# Designing an antibody Fv against profilin

Target, profilin from Chelicerata: MSWQAYVDNQICSQVSCKIAVIAGLQDGTVWAKYEADEHSKITPEELKAIADTMKNNPGAFQETGIRFGGEKFFCLHAENNLLRGRKGSSALCIVATNTCLLAAATTDGFPPGQLNTVIEKLGDYLRSSNY

Starting Fv, with VH and VL each numbered sequentially: VH: QVQLVQSGAEVKKPGSSVKVSCKASGYTFSRHEIHWVRQAPGQGLEWMGEILPLFDNTDYNQRFKGRVTITADESTSTAYMELSSLRSEDTAVYYCARVIRAGSGALDIWGQGTLVTVSS VL: DIVMTQTPLSLSVTPGQPASISCRSSQSSVDYNGSLTKHWYLQKPGQSPQLLIYELSNRFSGVPDRFSGSGSGTDFTLKISRVEAEDVGVYYCMQHLESLTTFGQGTKLEIK

Backbone model:
Amino acid sequence: MSWQAYVDNQICSQVSCKIAVIAGLQDGTVWAKYEADEHSKITPEELKAIADTMKNNPGAFQETGIRFGGEKFFCLHAENNLLRGRKGSSALCIVATNTCLLAAATTDGFPPGQLNTVIEKLGDYLRSSNY
Amino acid sequence: QVQLVQSGAEVKKPGSSVKVSCKASGYTFSRHEIHWVRQAPGQGLEWMGEILPLFDNTDYNQRFKGRVTITADESTSTAYMELSSLRSEDTAVYYCARVIRAGSGALDIWGQGTLVTVSS
Amino acid sequence: DIVMTQTPLSLSVTPGQPASISCRSSQSSVDYNGSLTKHWYLQKPGQSPQLLIYELSNRFSGVPDRFSGSGSGTDFTLKISRVEAEDVGVYYCMQHLESLTTFGQGTKLEIK
Repeated sequence: MSWQAYVDNQICSQVSCKIAVIAGLQDGTVWAKYEADEHSKITPEELKAIADTMKNNPGAFQETGIRFGGEKFFCLHAENNLLRGRKGSSALCIVATNTCLLAAATTDGFPPGQLNTVIEKLGDYLRSSNY
Repeated sequence: QVQLVQSGAEVKKPGSSVKVSCKASGYTFSRHEIHWVRQAPGQGLEWMGEILPLFDNTDYNQRFKGRVTITADESTSTAYMELSSLRSEDTAVYYCARVIRAGSGALDIWGQGTLVTVSS
Repeated sequence: DIVMTQTPLSLSVTPGQPASISCRSSQSSVDYNGSLTKHWYLQKPGQSPQLLIYELSNRFSGVPDRFSGSGSGTDFTLKISRVEAEDVGVYYCMQHLESLTTFGQGTKLEIK
């Protein structure tokens, strides 16, 4: 399945997304993405900043928040391979594998538990496939 | 030995349905996509759809207009393709094939094929 | 609609001579690395298709080094540096564009 198919068929088919993205872990290069509108934009620079902070000091997110898609999410959980956040009723989940970063932010009101299950399960799958 | 073994040849009447099985062995079934590809006599390969068994998630070629249903049973390591409302032009060999790895669509292992003949 | 145009549709080659088969898609891949979406198969007479080249240029296990793949943009090519009798069959290109998978029409290779 192509990288765009993972975003479209494994994430966005199950989660109502403002943004969904799969990117290279080291440089934030976007492999595939979905953006709901002009105001929901992800950049390689944001993704690299997230990946670097997850690697070096994930606890910093609890002080700074998580900047994703031009928005700032309150950090609910931060580890080297897992971030969860919230902005109002929008949820954020970010998973790091060995080589890539998987992230999605929901539309307002979407259940955060469903988002987390989808992103973390896809992360486990890619990790077990040497990503 | 990684293998995909398909069910035997079938003869069907127009308007009926056929369900072809594809039993996997020698690898972790849930971790590799299964694609279905058909080949009418003397013709090329036509992609029908795919399933990733781990997520039980499918995608289909729109040419079949919802006539195809792909399923998987992890407990038996078996994928299924069902084609409904059969027509004479559905006479073909039907293949299942697995994807080499995540992030690729390359089909590294193919079943032996199942001939489905639709005749009035 | 995505169209995959494979050329030639048939070729007849003297053993030991090179062969080249091209595939062109009507649109580019949306994937950041379009090479990952391009593959080649051989279907020998009476057999299931078999993978030859995956992700543009990688030879599958057991495929002889006389087979190579290359390409850029919407075009990609399979080359056989020295055709042997065992190479007879129909060659198919395949490409993924978004969630769609499309095969070329096939190229029948025969020995002259």

All structures and outcomes described here were computed rather than measured, with the effect of each change inferred from a predicted complex.

## CDR-H2, CDR-L1 and the contacts near profilin's N-terminus

Candidate 1 had valine in place of VH Leu54 and lysine in place of VL Asp31, and computed binding went down from the starting design. In CDR-H2, Leu54 had rested against profilin's Lys121 and Tyr125, with a backbone hydrogen bond to Lys121. The shorter valine reached only Tyr125. In CDR-L1, Asp31 had hydrogen-bonded to the backbone of profilin's Trp3, whereas lysine, whose side chain cannot accept such a bond, found no lasting partner. Either change could explain the loss, and neither was kept.

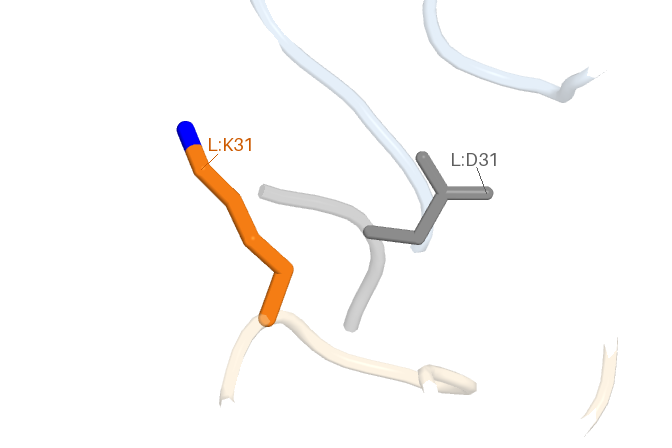
Lysine (orange) in place of VL Asp31 (gray), with the old binder laid onto the new pose; profilin residues, blue in other close-ups, are too distant to be drawn. Throughout, dashed lines are the polar contacts of just the one model drawn; a bond that most other predictions lack is treated as absent in the text.

Candidate 2 combined aspartate in place of VH Glu50 with glycine in place of VH Ser104, for a large predicted loss. Glu50 had only grazed profilin's Met1, while Ser104 in CDR-H3 had shared a backbone-to-backbone hydrogen bond with it. The altered Fv could not be placed reliably on the target, so its contacts are unknown. A shorter acid or a more flexible loop may have unsettled the site around Met1.

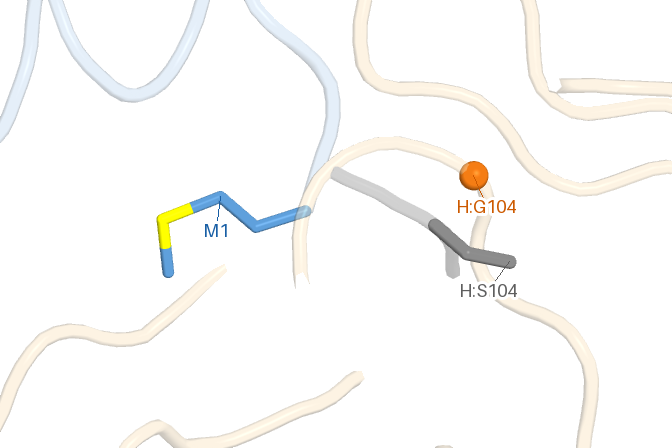
Glycine in place of VH Ser104, beside profilin's Met1.

Alanine in place of VL Gly34, candidate 3, left computed binding about the same. Neither residue made lasting contact with the target. Nearby, VL Tyr32 picked up profilin's Thr29, and VL Asp31 lost its bond to profilin's Trp3. The starting sequence remained the best design so far.

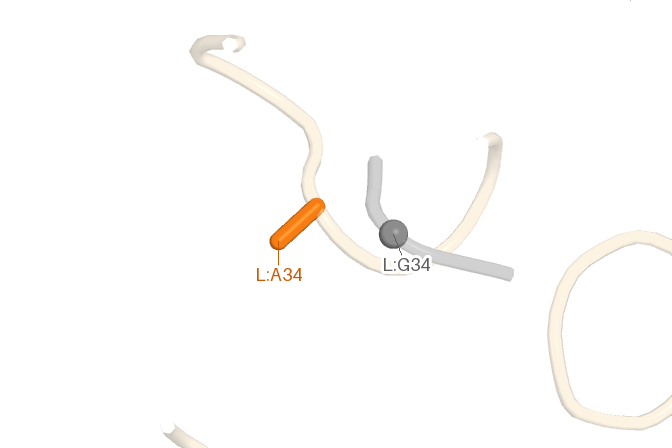
Alanine in place of VL Gly34, with no profilin residue near enough to show.

## CDR-H3 and the terminal helices

Candidate 4 put proline in place of VH Ala102 and was favored by the calculation. Alanine had touched profilin's Tyr125 and made a backbone hydrogen bond to Tyr131. Proline kept both interactions and also nestled against the target's Tyr6, Leu126, Ser129 and Tyr131, bridging the N-terminal and C-terminal helices. Its compact, nonpolar ring probably suited this largely aromatic and hydrophobic patch, and may also have stiffened the loop. Next door, the backbone bond of VH Gly103 moved from profilin's Tyr6 to Met1. This became the best design so far.

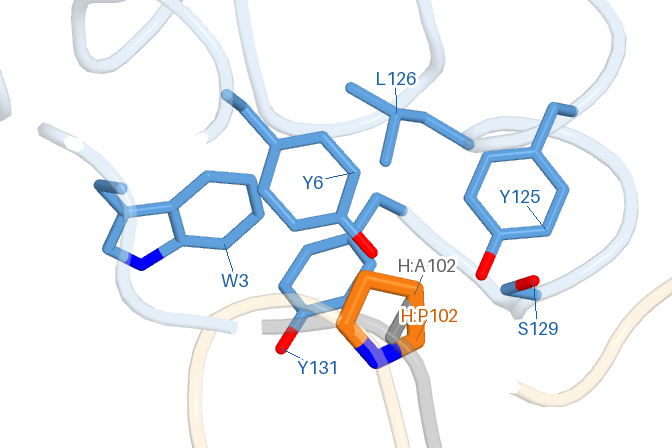
Proline in place of VH Ala102, among profilin's Trp3, Tyr6, Tyr125, Leu126, Ser129 and Tyr131.

## CDR-H1 and the VL loops

With tyrosine in place of VH Arg31 and lysine in place of VL Asp31, candidate 5 showed a predicted loss against the Pro102 design. In that design, Arg31 had offered only a backbone hydrogen bond to profilin's Tyr125; tyrosine kept it and added packing against Tyr125 and Ser128. In VL, however, Asp31 had been bonded to the backbone of profilin's Gln4, which lysine hardly reached. VL Val30 also left Gln4, and VH Asn57 lost its bond to the backbone of profilin's Asn9. These losses may have outweighed the added packing.

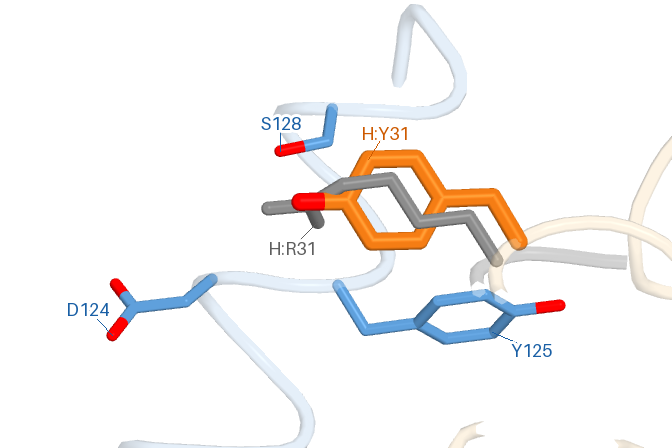
Tyrosine in place of VH Arg31, near profilin's Asp124, Tyr125 and Ser128.

Candidate 6 paired proline in place of VL Val30 with lysine in place of VL Asp31, and the calculation disfavored it. Both original residues had engaged profilin's Gln4, and neither replacement held on to the target, although VH Glu50 gained packing against profilin's Met1. All three candidates with VL Lys31 had now fared worse. That suggests a long, positive side chain was a poor substitute for the short acceptor, though it was never tested alone.

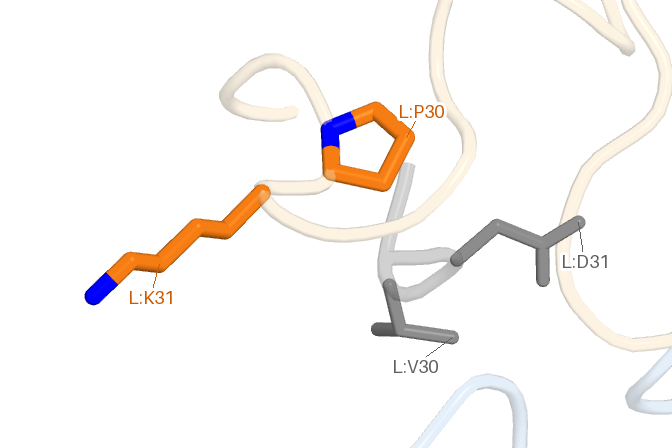
Proline in place of VL Val30 and lysine in place of VL Asp31, with the old binder laid onto the new pose and no profilin residue in range.

Candidate 7 carried tyrosine in place of VH Arg31 and asparagine in place of VL Ser99. Computed binding went up. Tyr31 again lay against profilin's Tyr125 and Ser128 while keeping the backbone bond, and its flat ring plausibly covered this helix surface better than flexible arginine. In CDR-L3, Ser99 had brushed profilin's Asn9, and asparagine made no stable contact. VL His96 gained a contact with profilin's Ser2, while VH Asn57 again lost its bond to Asn9. The contacts point toward the tyrosine, but its effect was not isolated. Both changes were carried forward.

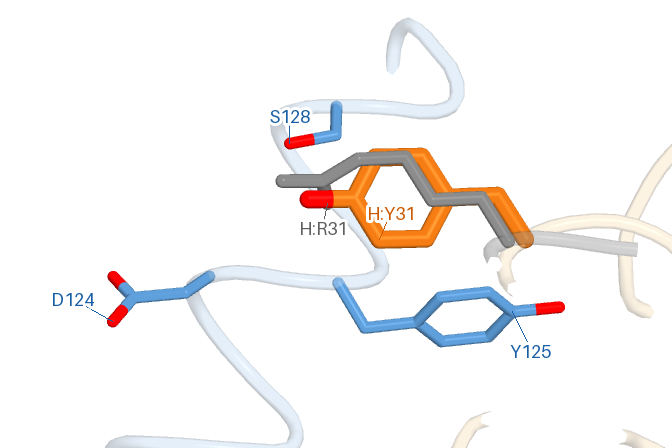
Tyrosine in place of VH Arg31, alongside profilin's Asp124, Tyr125 and Ser128.

## Around profilin's Met1 and Ser2

Candidate 8, with alanine in place of VH Gly103 and phenylalanine in place of VL His96, brought no clear predicted gain or loss. Ala103 retained the backbone bond to profilin's Met1 and added contact with Trp3. Phe96 touched the target's Met1 and Ser2, where histidine had reached only Ser2. Elsewhere, VL Asn99 gained hydrogen bonds to profilin's Ser2, but VH Glu33 and VH Asp59 lost theirs to its Tyr6 and Asn9, respectively. The exchanges may have cancelled out, and the pair was not kept.

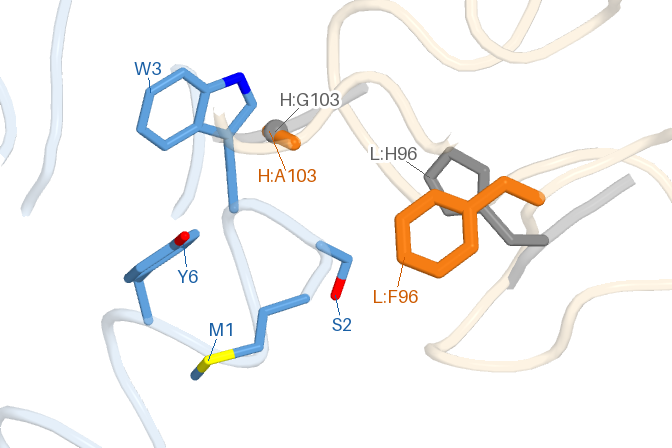
Alanine in place of VH Gly103 and phenylalanine in place of VL His96, with profilin's Met1, Ser2, Trp3 and Tyr6.

Glycine in place of VH Glu33, candidate 9, sent computed binding down. The CDR-H1 glutamate had lain against profilin's Met1 and hydrogen-bonded to both the Met1 backbone and Tyr6. Glycine did none of this. Because the change came alone, it is good evidence that the side chain mattered, probably because a carboxylate suits the hydrogen-bond donors at the target's N-terminus.

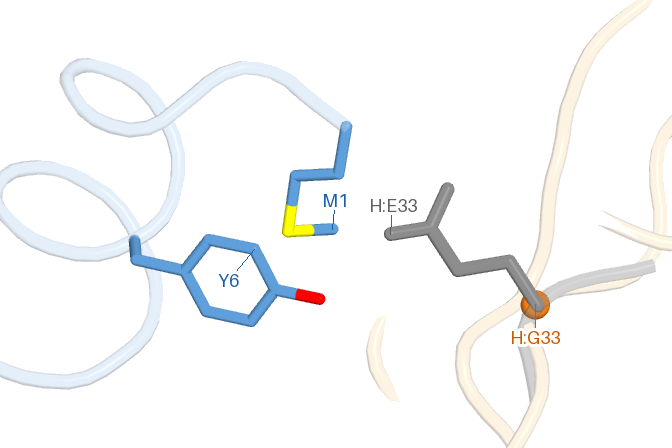
Glycine in place of VH Glu33, with profilin's Met1 and Tyr6.

Candidate 10 had aspartate in place of VL Glu98, and the calculation showed no real preference. Glutamate had leaned on profilin's Gln4. Aspartate instead made a backbone hydrogen bond to the target's Ser2 but sat close to its Asp8, where repulsion between like charges may have offset the bond. Glu98 stayed.

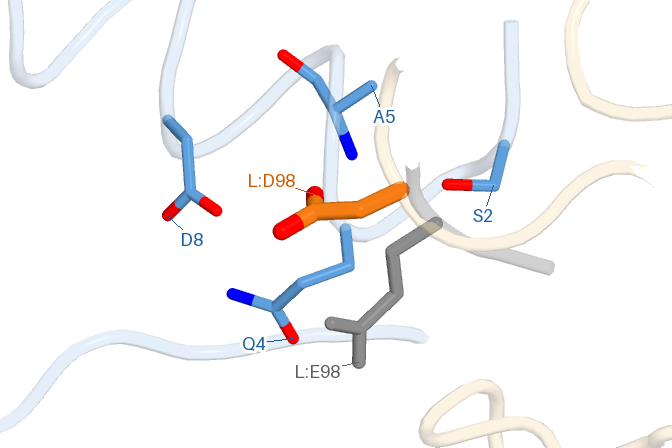
Aspartate in place of VL Glu98, near profilin's Ser2, Gln4, Ala5 and Asp8.

Candidate 11 introduced tyrosine in place of VH Asn57 and phenylalanine in place of VL His96, giving a predicted gain. Asn57 had touched profilin's Gln10, whereas tyrosine lay against Met1 and Asn9. Phe96 again added the target's Met1 to the existing Ser2 contact. Aromatic rings from both chains now met the methionine, a setting likely to suit its nonpolar, sulfur-containing side chain.

VH Glu50 also gained a bond to the Met1 backbone, while VH Glu33, Leu52 and Asp59 lost their respective contacts with profilin's Tyr6, Tyr125 and Asn9. Phe96 had been part of a neutral pair in candidate 8, which hints at a role for Tyr57, alone or together with it. Both changes entered the best design so far.

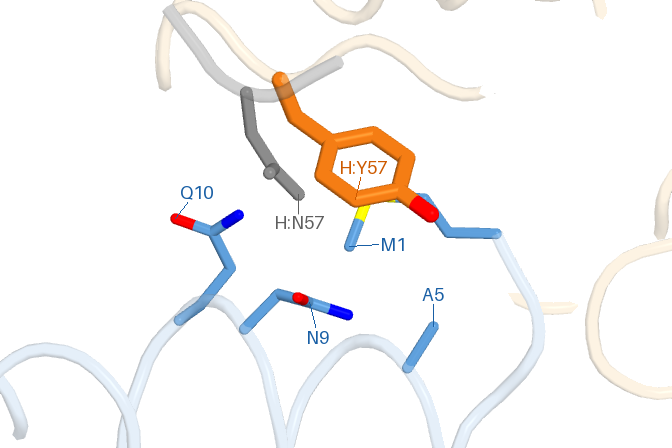
Tyrosine in place of VH Asn57, with profilin's Met1, Ala5, Asn9 and Gln10.

## CDR-L1 and the edge of CDR-H2

Candidate 12 placed alanine in place of VL Gly34 in this new background, and computed binding held level. As before, neither residue engaged profilin, so the extra methyl group apparently had nothing to act on.

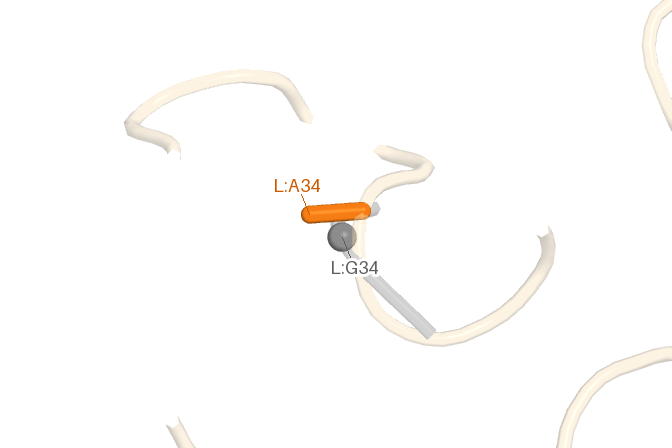
Alanine in place of VL Gly34, with no profilin residue close enough to draw.

Isoleucine in place of VH Thr58 together with alanine in place of VL Gly34 made candidate 13, which was neither favored nor disfavored. Although position 58 adjoins VH Tyr57, neither changed site had a persistent target contact before or after.

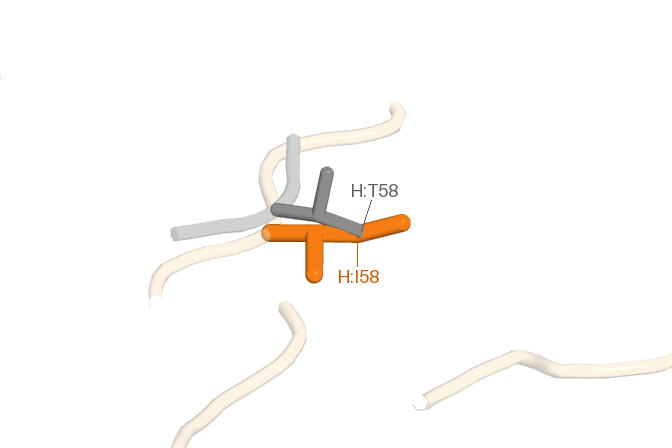
Isoleucine in place of VH Thr58, with no profilin residue within drawing distance.

In candidate 14, phenylalanine in place of VL Tyr32 made little difference to computed binding. Tyrosine had contacted profilin's Trp3, Thr29 and Trp31, and phenylalanine retained only Trp31. The hydroxyl thus seemed dispensable, perhaps because the ring against Trp31 was the useful part. Candidate 11 remained the best design so far.

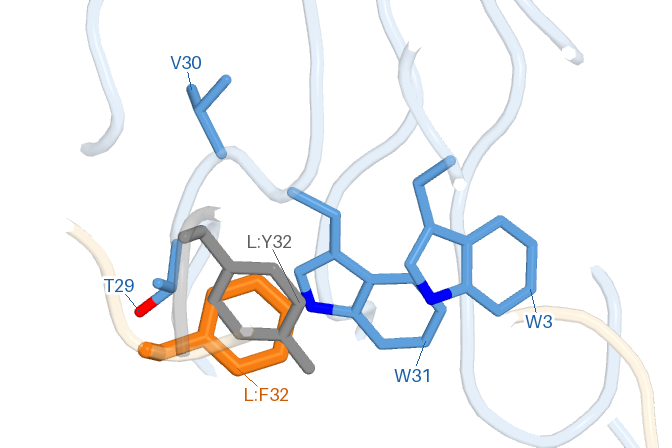
Phenylalanine in place of VL Tyr32, beside profilin's Trp3, Thr29, Val30 and Trp31.

## CDR-H3 and the VL loops

Candidate 15 had asparagine in place of VH Pro102, and computed binding fell sharply. Asparagine kept the backbone bond to profilin's Tyr131 and formed a hydrogen bond to Tyr125, but of proline's broad packing only the Tyr6 contact survived. VH Phe55, VH Tyr57 and VL Tyr32 also lost contacts. New backbone bonds from VH Arg101 and Gly103 did not compensate, suggesting that a polar amide was a poor match for this patch.

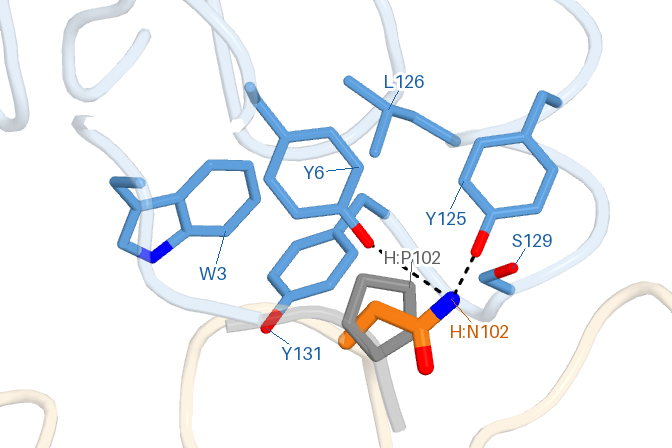
Asparagine in place of VH Pro102, among profilin's Trp3, Tyr6, Tyr125, Leu126, Ser129 and Tyr131.

For candidate 16, with alanine in place of VL Gly34 and glutamine in place of VL Ser35, predicted binding was essentially unchanged. Neither position had engaged profilin, and even the longer glutamine found no regular partner there. The pair was not kept.

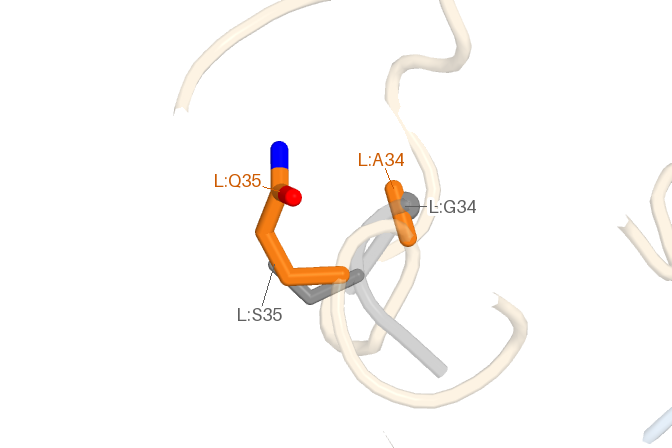
Alanine in place of VL Gly34 and glutamine in place of VL Ser35, with no profilin residue near enough to show.

Candidate 17 combined histidine in place of VH Pro102 with leucine in place of VL Phe96 and was strongly disfavored by the calculation. Leucine preserved the contacts with profilin's Met1 and Ser2. Histidine kept all of proline's partners, added the target's Trp3, and hydrogen-bonded to its Tyr6 and Ser129. Other hydrogen bonds appeared nearby, although VH Leu52 lost contact with profilin's Met1 and Tyr6. The contacts do not explain so large a loss. Alongside candidate 15, the result suggests that proline's shape or rigidity mattered, but the leucine may have contributed.

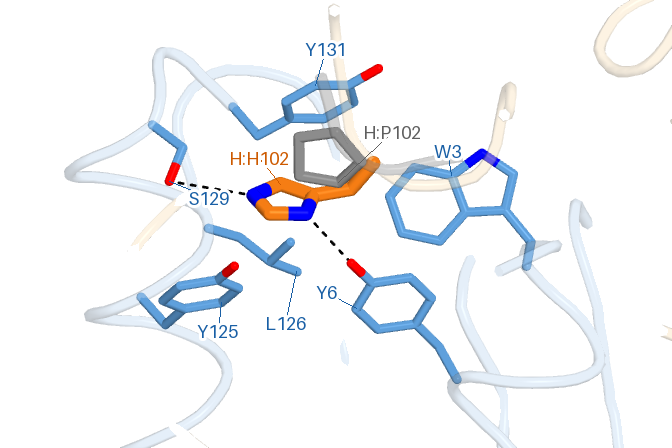
Histidine in place of VH Pro102, among profilin's Trp3, Tyr6, Tyr125, Leu126, Ser129 and Tyr131.

## The whole interface

Candidate 11 was the best overall, with a confidently modelled interface and a large predicted gain over the start. It carried the new residues VH Tyr31, Tyr57 and Pro102, and VL Phe96 and Asn99.

Final design: VH: QVQLVQSGAEVKKPGSSVKVSCKASGYTFSYHEIHWVRQAPGQGLEWMGEILPLFDYTDYNQRFKGRVTITADESTSTAYMELSSLRSEDTAVYYCARVIRPGSGALDIWGQGTLVTVSS VL: DIVMTQTPLSLSVTPGQPASISCRSSQSSVDYNGSLTKHWYLQKPGQSPQLLIYELSNRFSGVPDRFSGSGSGTDFTLKISRVEAEDVGVYYCMQFLENLTTFGQGTKLEIK

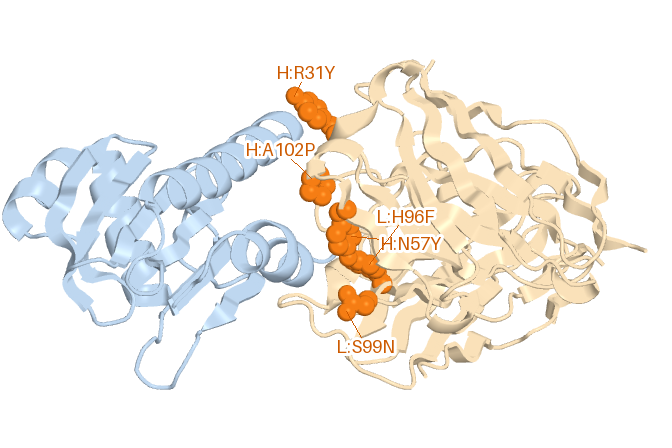
The final complex, with profilin in pale blue, the Fv in pale orange and the side chains that differ from the start as orange spheres.

The predictions favor a binder that covers profilin's terminal helices and surrounds its Met1. The clearest preference is for a compact, rigid, nonpolar residue at VH 102, where proline meets the target's Tyr6, Tyr125, Leu126, Ser129 and Tyr131. Aromatic or sizeable hydrophobic side chains at VH 31, 54 and 55 extend the cover around Tyr125. At Met1, the favored arrangement combines glutamates at VH 33 and 50 for hydrogen bonding with VH Leu52 and aromatic rings at VH 57 and VL 96. Apart from VH 102 and 33, these assignments rest on paired changes or modelled contacts. At VL 32, either tyrosine or phenylalanine serves against profilin's Trp31.

The predictions argue against polar replacements for VH Pro102, even when they add hydrogen bonds, and against removing the VH Glu33 side chain. They also disfavor the tested combinations containing VL Lys31, and VH Asp50 paired with Gly104. Changes at VL 34, VL 35 and VH 58, which lie off the contact surface, offer no predicted benefit.